# Fitting a helical minibinder to a Tatumella lipoprotein

The site on this putative T6SS immunity periplasmic lipoprotein from Tatumella poses a mixed chemical problem. Its strands and loops present aromatic rings beside charged side chains and polar backbone groups, so a binder must cover greasy surface while replacing the hydrogen bonds that water supplies. All structures and binding outcomes here are computed, and none is measured experimentally.

Target sequence: MIKHTLLCVPVLLTGCCGPGDRLPEIRYAQVNLSGKLPCITYAVSQGDHISAVQIASESSEGRAFFRFFTEDPPFPKKGQCLPLFEYPFKSAMSYSVYYSIYNINNPETFEVKARFTLSDQK

Starting minibinder, 69 residues: QDIAELVERVREAIRQLEAAGRRDVVDNVAEQFEELAERAAEAEDPAERERYRRLMERLYRAVARILYQ

Every edit is to the binder. Each mutant is built from, and compared with, the incumbent, the best design so far.

## L55->V and R65->Y

On helix 3, L55 rests against target T70. R65 contacts target L23, I26 and Y98, hydrogen-bonds to the P24 backbone and forms a salt bridge with E111. The modelled interaction gets much weaker. V55 reaches target F68 and T70, while Y65 lies against P24 and E111 without either polar bond. Losing the arginine is a likely cause, though the edits are not separated.

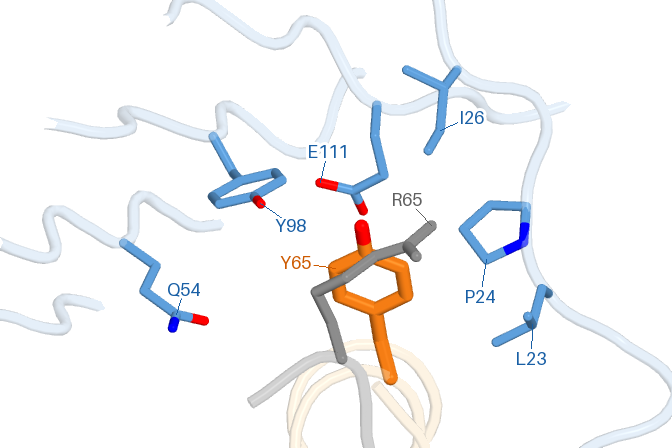
R65->Y near target P24, Y98 and E111, with the old side chain gray, the new one orange and target residues blue. Throughout, dashed lines are the polar contacts of just the one model drawn; the text goes by what most predictions agree on, which may be fewer bonds.

## L36->Q and Y68->K

L36 on helix 2 sits against target T70, and Y68 on helix 3 grazes target L23. The pair greatly weakens the modelled interaction. Q36 hardly reaches T70, K68 settles on L23, and the binder shifts, losing hydrogen bonds to target H49 and P24. A polar amide may be a poor substitute for leucine here.

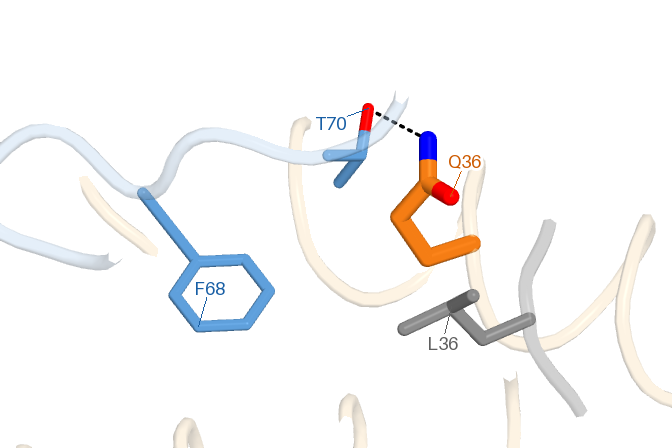
L36->Q beside target F68 and T70.

## L55->F and Y68->W

Larger aromatics replace L55, which contacts target T70, and Y68, which skims target L23. The modelled interaction is about as strong as before, and the incumbent stays. In a different pose, F55 meets target S51, A52, F66 and F68, while W68 finds no stable partner. The new packing may only offset what rearrangement costs.

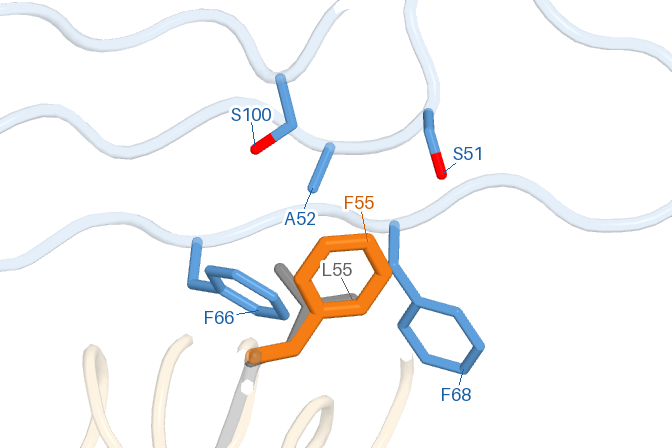
L55->F near target S51, A52, F66 and F68, with the old binder overlaid on the new pose.

## L36->M, R61->Q and A64->N

L36 leans on target T70, while helix 3 residues R61 and A64 only brush the target around L23. A much weaker modelled interaction results. M36 moves to target F68, Q61 remains peripheral and N64 has no lasting contact. The pose shifts and binder R58 loses target H49 and F68, which may explain the decline.

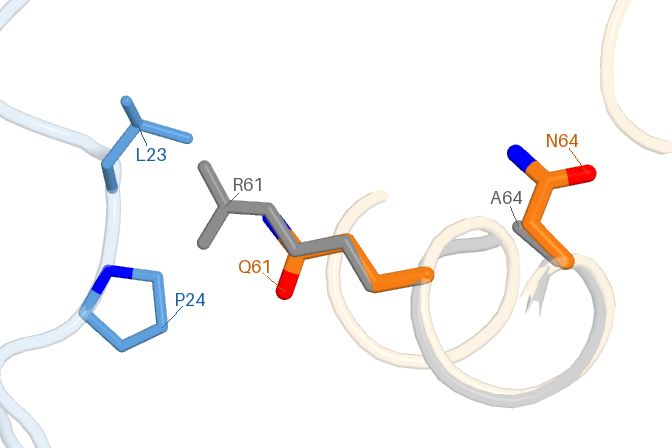
R61->Q and A64->N near target L23 and P24, with the old binder overlaid on the new pose.

## V25->F, L55->Y and R58->H

V25 on helix 2 touches target F66, and L55 touches target T70. R58 on helix 3 hydrogen-bonds to target H49 and lies against F68 and Y102. The modelled interaction weakens sharply. Yet F25 adds target A64, Y55 bonds to the target F69 backbone, and H58 bonds to target S51 and Y102. These gains may not repay a shift that takes binder R65 off target L23 and P24.

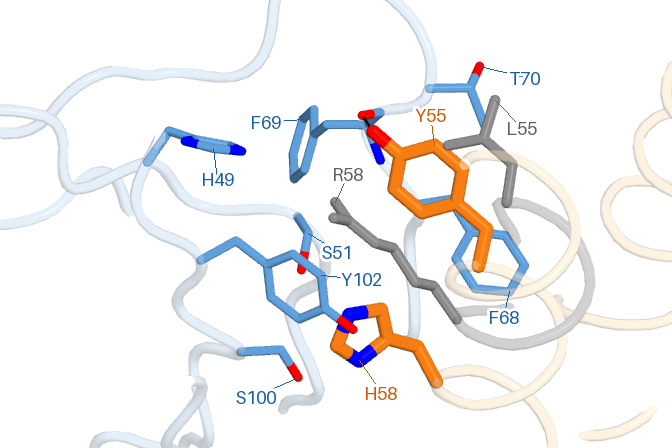
R58->H and L55->Y among target H49, S51, F69, T70 and Y102.

## D24->E, N28->Q and V29->I

Each of these helix 2 residues grows by one carbon. D24 barely reaches target R63 and A64, N28 bonds to the target F66 backbone, and V29 rests on F66. The modelled interaction gets stronger, and this mutant becomes the incumbent. E24 forms a salt bridge with R63, Q28 bonds to the backbone of both A64 and F66 while touching target F65, and I29 keeps F66. Longer reach with unchanged chemistry probably helps, despite a lost salt bridge between binder R39 and target E71. No single edit can be credited.

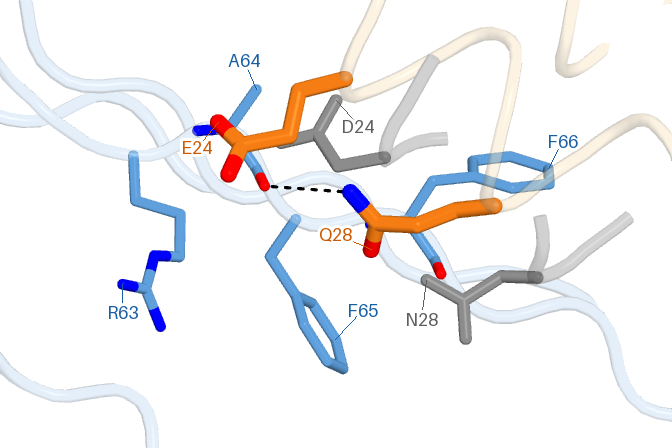
N28->Q and D24->E along target R63, A64, F65 and F66.

## V25->D

In the incumbent, V25 lies against target A64. With aspartate, the modelled interaction is weaker. D25 contacts target R63 without a salt bridge, the pose shifts, and hydrogen bonds to target A64 and H49 disappear. Partly burying an unpaired charge is a plausible cost.

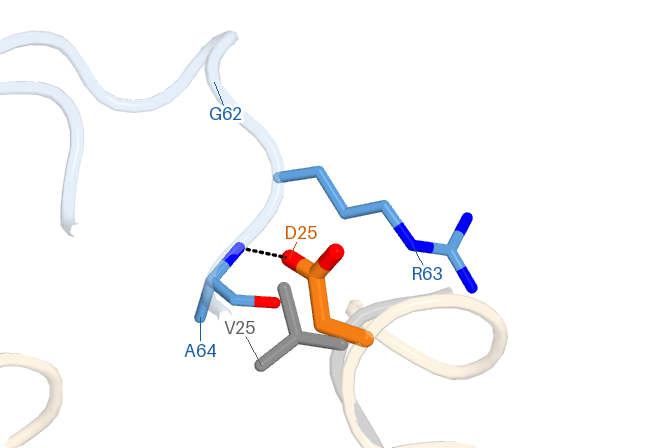
V25->D near target G62, R63 and A64, with the old binder overlaid on the new pose.

## R58->L, A64->T and Y68->R

R58 engages target H49, F68 and Y102, whereas binder A64 and Y68 merely graze target L23. The modelled interaction becomes far weaker. In a shifted pose, L58 touches target S100, and neither T64 nor R68 holds a contact. Leucine cannot supply arginine's hydrogen bond, which probably contributes.

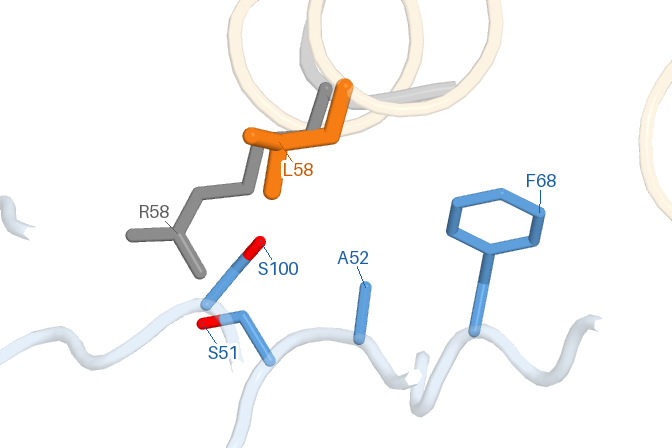
R58->L near target S51, A52, F68 and S100, with the old binder overlaid on the new pose.

## E24->I, L36->G and A64->N

E24 pairs with target R63, L36 now only brushes target F68, and binder A64 skims target L23. This combination makes the modelled interaction much weaker. The binder cannot be placed reliably, so there are no new contacts to interpret. Removing a charge pair and putting flexible glycine in a helix could both hurt.

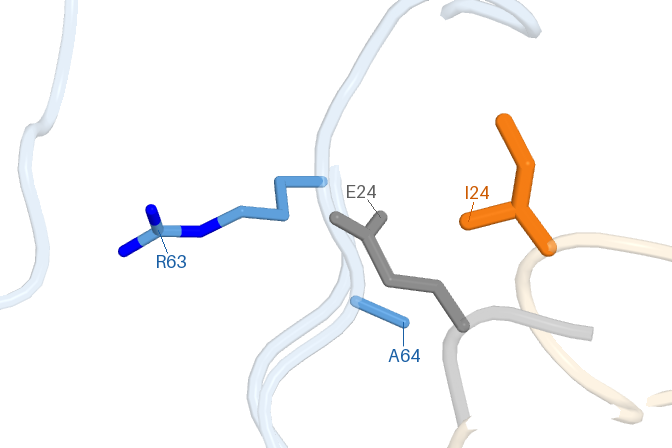
E24->I with target R63 and A64.

## L59->M

L59 on helix 3 presses against target F66 and F68. The modelled interaction strengthens, and the edit is carried forward. M59 keeps only F68, while binder Q32 gains a hydrogen bond to the target F66 backbone and binder R65 gains one to target Q54. Binder E24 loses its salt bridge. Flexible methionine may let the neighbouring polar groups settle better.

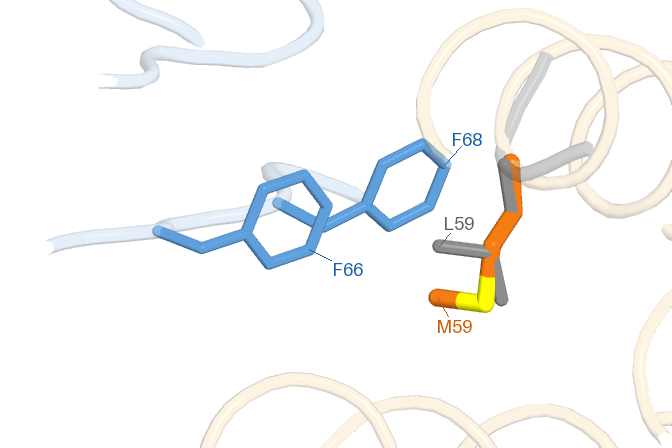
L59->M beside target F66 and F68.

## I29->L

I29, which sits on target F66, is swapped for its isomer. The modelled interaction comes out far weaker. L29 still touches F66, but binder Q28 loses target F65 and binder Q32 loses its bond to the F66 backbone. Valine and isoleucine both branch close to the backbone, and that shape may help seat helix 2.

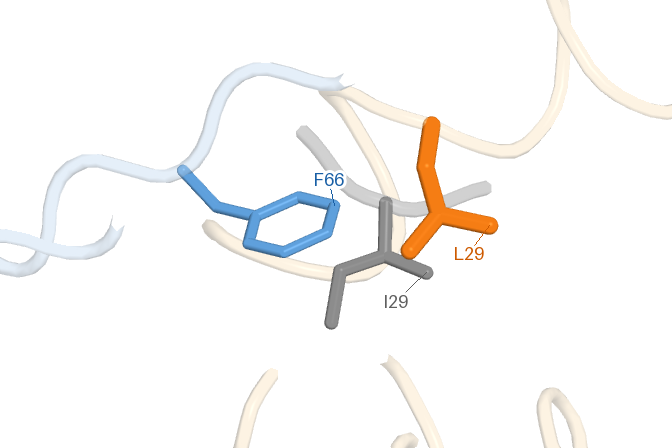
I29->L against target F66.

## E24->H and A62->S

E24 contacts target A64, and A62 on helix 3 lies against target F66. Together the edits weaken the modelled interaction greatly. Both new residues keep those partners, although binder Q32 loses its F66 backbone bond. The contacts explain little, but a hydroxyl pressed against a phenyl ring may be unfavorable.

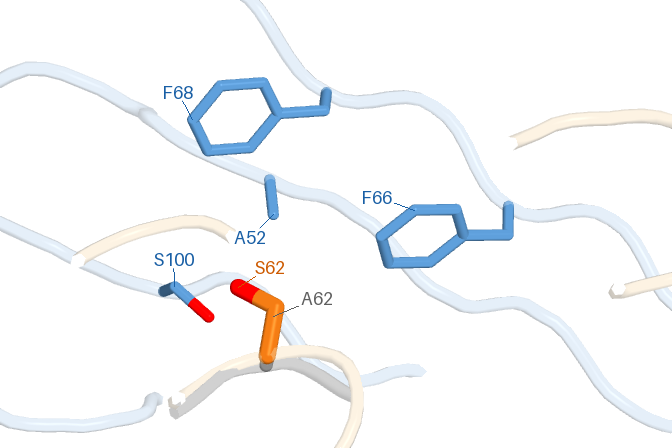
A62->S near target A52, F66, F68 and S100.

## Q1->M and R61->L

Q1, at the binder's N-terminus, has no consistent contact, and R61 lightly touches target L23, Y102 and T109. The modelled interaction is stronger, giving a new incumbent. M1 remains unengaged and L61 peripheral, but binder R65 regains target L23 and the P24 backbone bond, giving up Q54. Removing a nearby positive charge may help position R65, though the two edits are not tested apart.

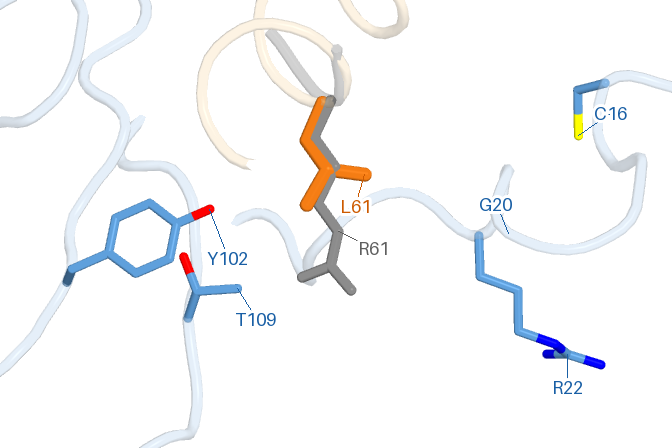
R61->L near target R22, Y102 and T109.

## Q28->Y and R65->E

Q28 bonds to the backbone of target A64 and F66, while R65 bonds to target P24 and pairs with E111. The modelled interaction weakens drastically, and no trustworthy pose emerges. Tyrosine lacks the bridging amide, and glutamate would face E111 with a like charge, so either could be responsible.

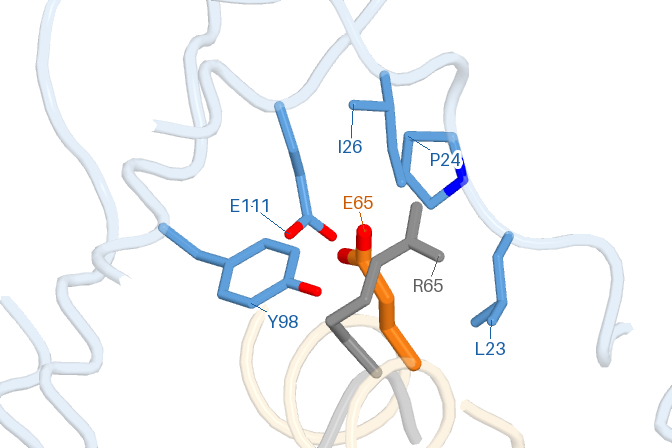
R65->E near target P24, Y98 and E111, with the mutant overlaid on the earlier pose.

## Y68->M

Y68 makes only glancing contact with target L23. The modelled interaction is essentially unchanged, so tyrosine stays. M68 meets target C16, C17 and L23, but binder R65 loses L23, I26 and the P24 bond. The gains and losses may cancel.

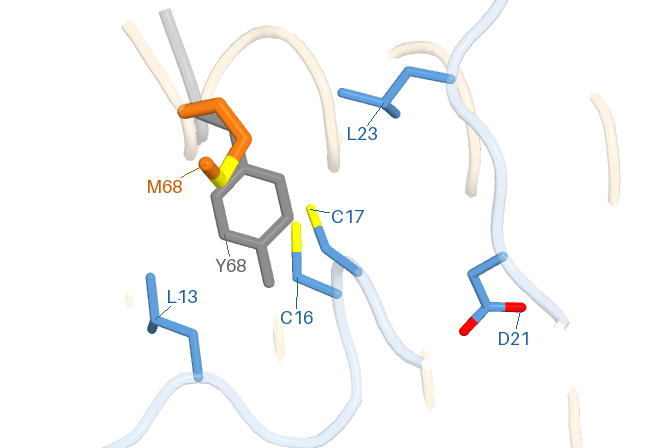
Y68->M near target C16, C17 and L23.

## E24->Y and R58->W

E24 touches target R63 and bonds to the A64 backbone, and R58 holds target H49, F68 and Y102. The mutant's modelled interaction is much weaker. Y24 keeps only R63. W58 spreads across the target strands, including Q54, F68 and Y98, and bonds to E111, but the pose shifts. Its bulk may displace the helices, as binder L36 and L55 lose target F68 and T70 respectively.

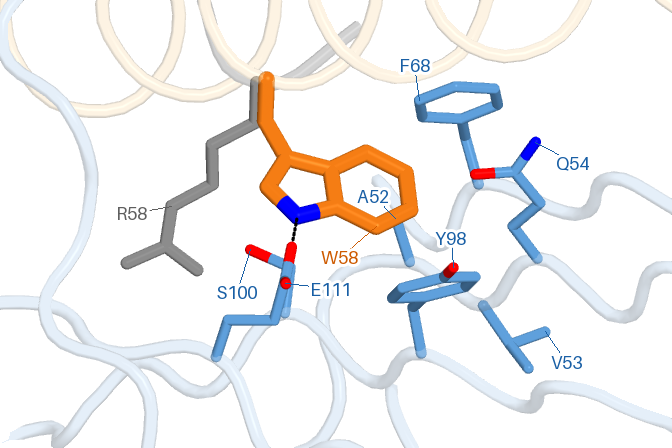
R58->W among target Q54, F68, Y98 and E111, with the old binder overlaid on the new pose.

## D45->S

D45 sits in a binder loop with no regular target contact. The modelled interaction holds about level, and the edit is not kept. S45 is equally unengaged, which probably explains the indifference.

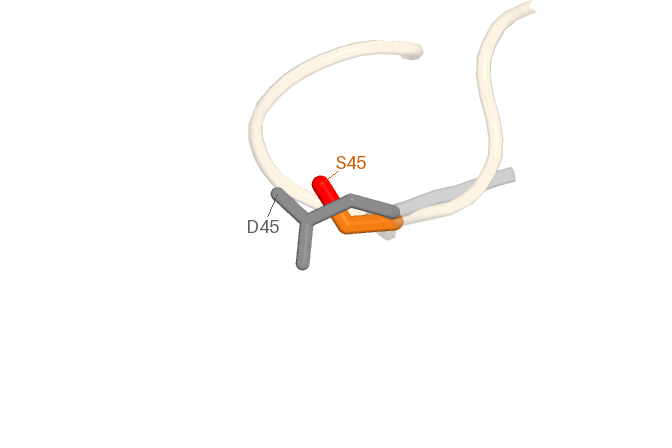
D45->S, with no target residue close enough to draw.

## What the target wants from a binder

The best design carries Q1->M, D24->E, N28->Q, V29->I, L59->M and R61->L. Its modelled interaction is far stronger than the starting design's, and its interface is confidently predicted.

Final sequence: MDIAELVERVREAIRQLEAAGRREVVDQIAEQFEELAERAAEAEDPAERERYRRLMERMYLAVARILYQ

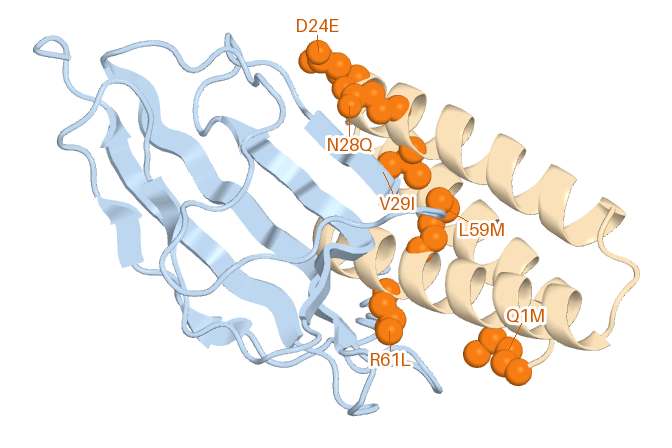
The final complex, with the target pale blue, the binder pale orange and side chains that differ from the start as orange spheres.

On helix 2, the predictions favor long polar side chains, E24, Q28 and Q32, that hydrogen-bond to the target backbone at A64, F66 and F68. They also favor closely fitting nonpolar residues: V25 on target A64, I29, A62 and I66 on target F66, and L36, L55 and M59 on target F68. On helix 3, they favor arginines that combine packing with polar bonds, R58 reaching target H49 and R65 reaching target P24 and E111. Every mutant replacing either has a far weaker modelled interaction, although each also carries other edits.

The predictions argue against aspartate at binder position 25 and leucine at 29 and, less directly, against polar residues at 36 and 62 or an aromatic at 28. Extra contacts that disturb the existing hydrogen bonds bring no dependable predicted gain.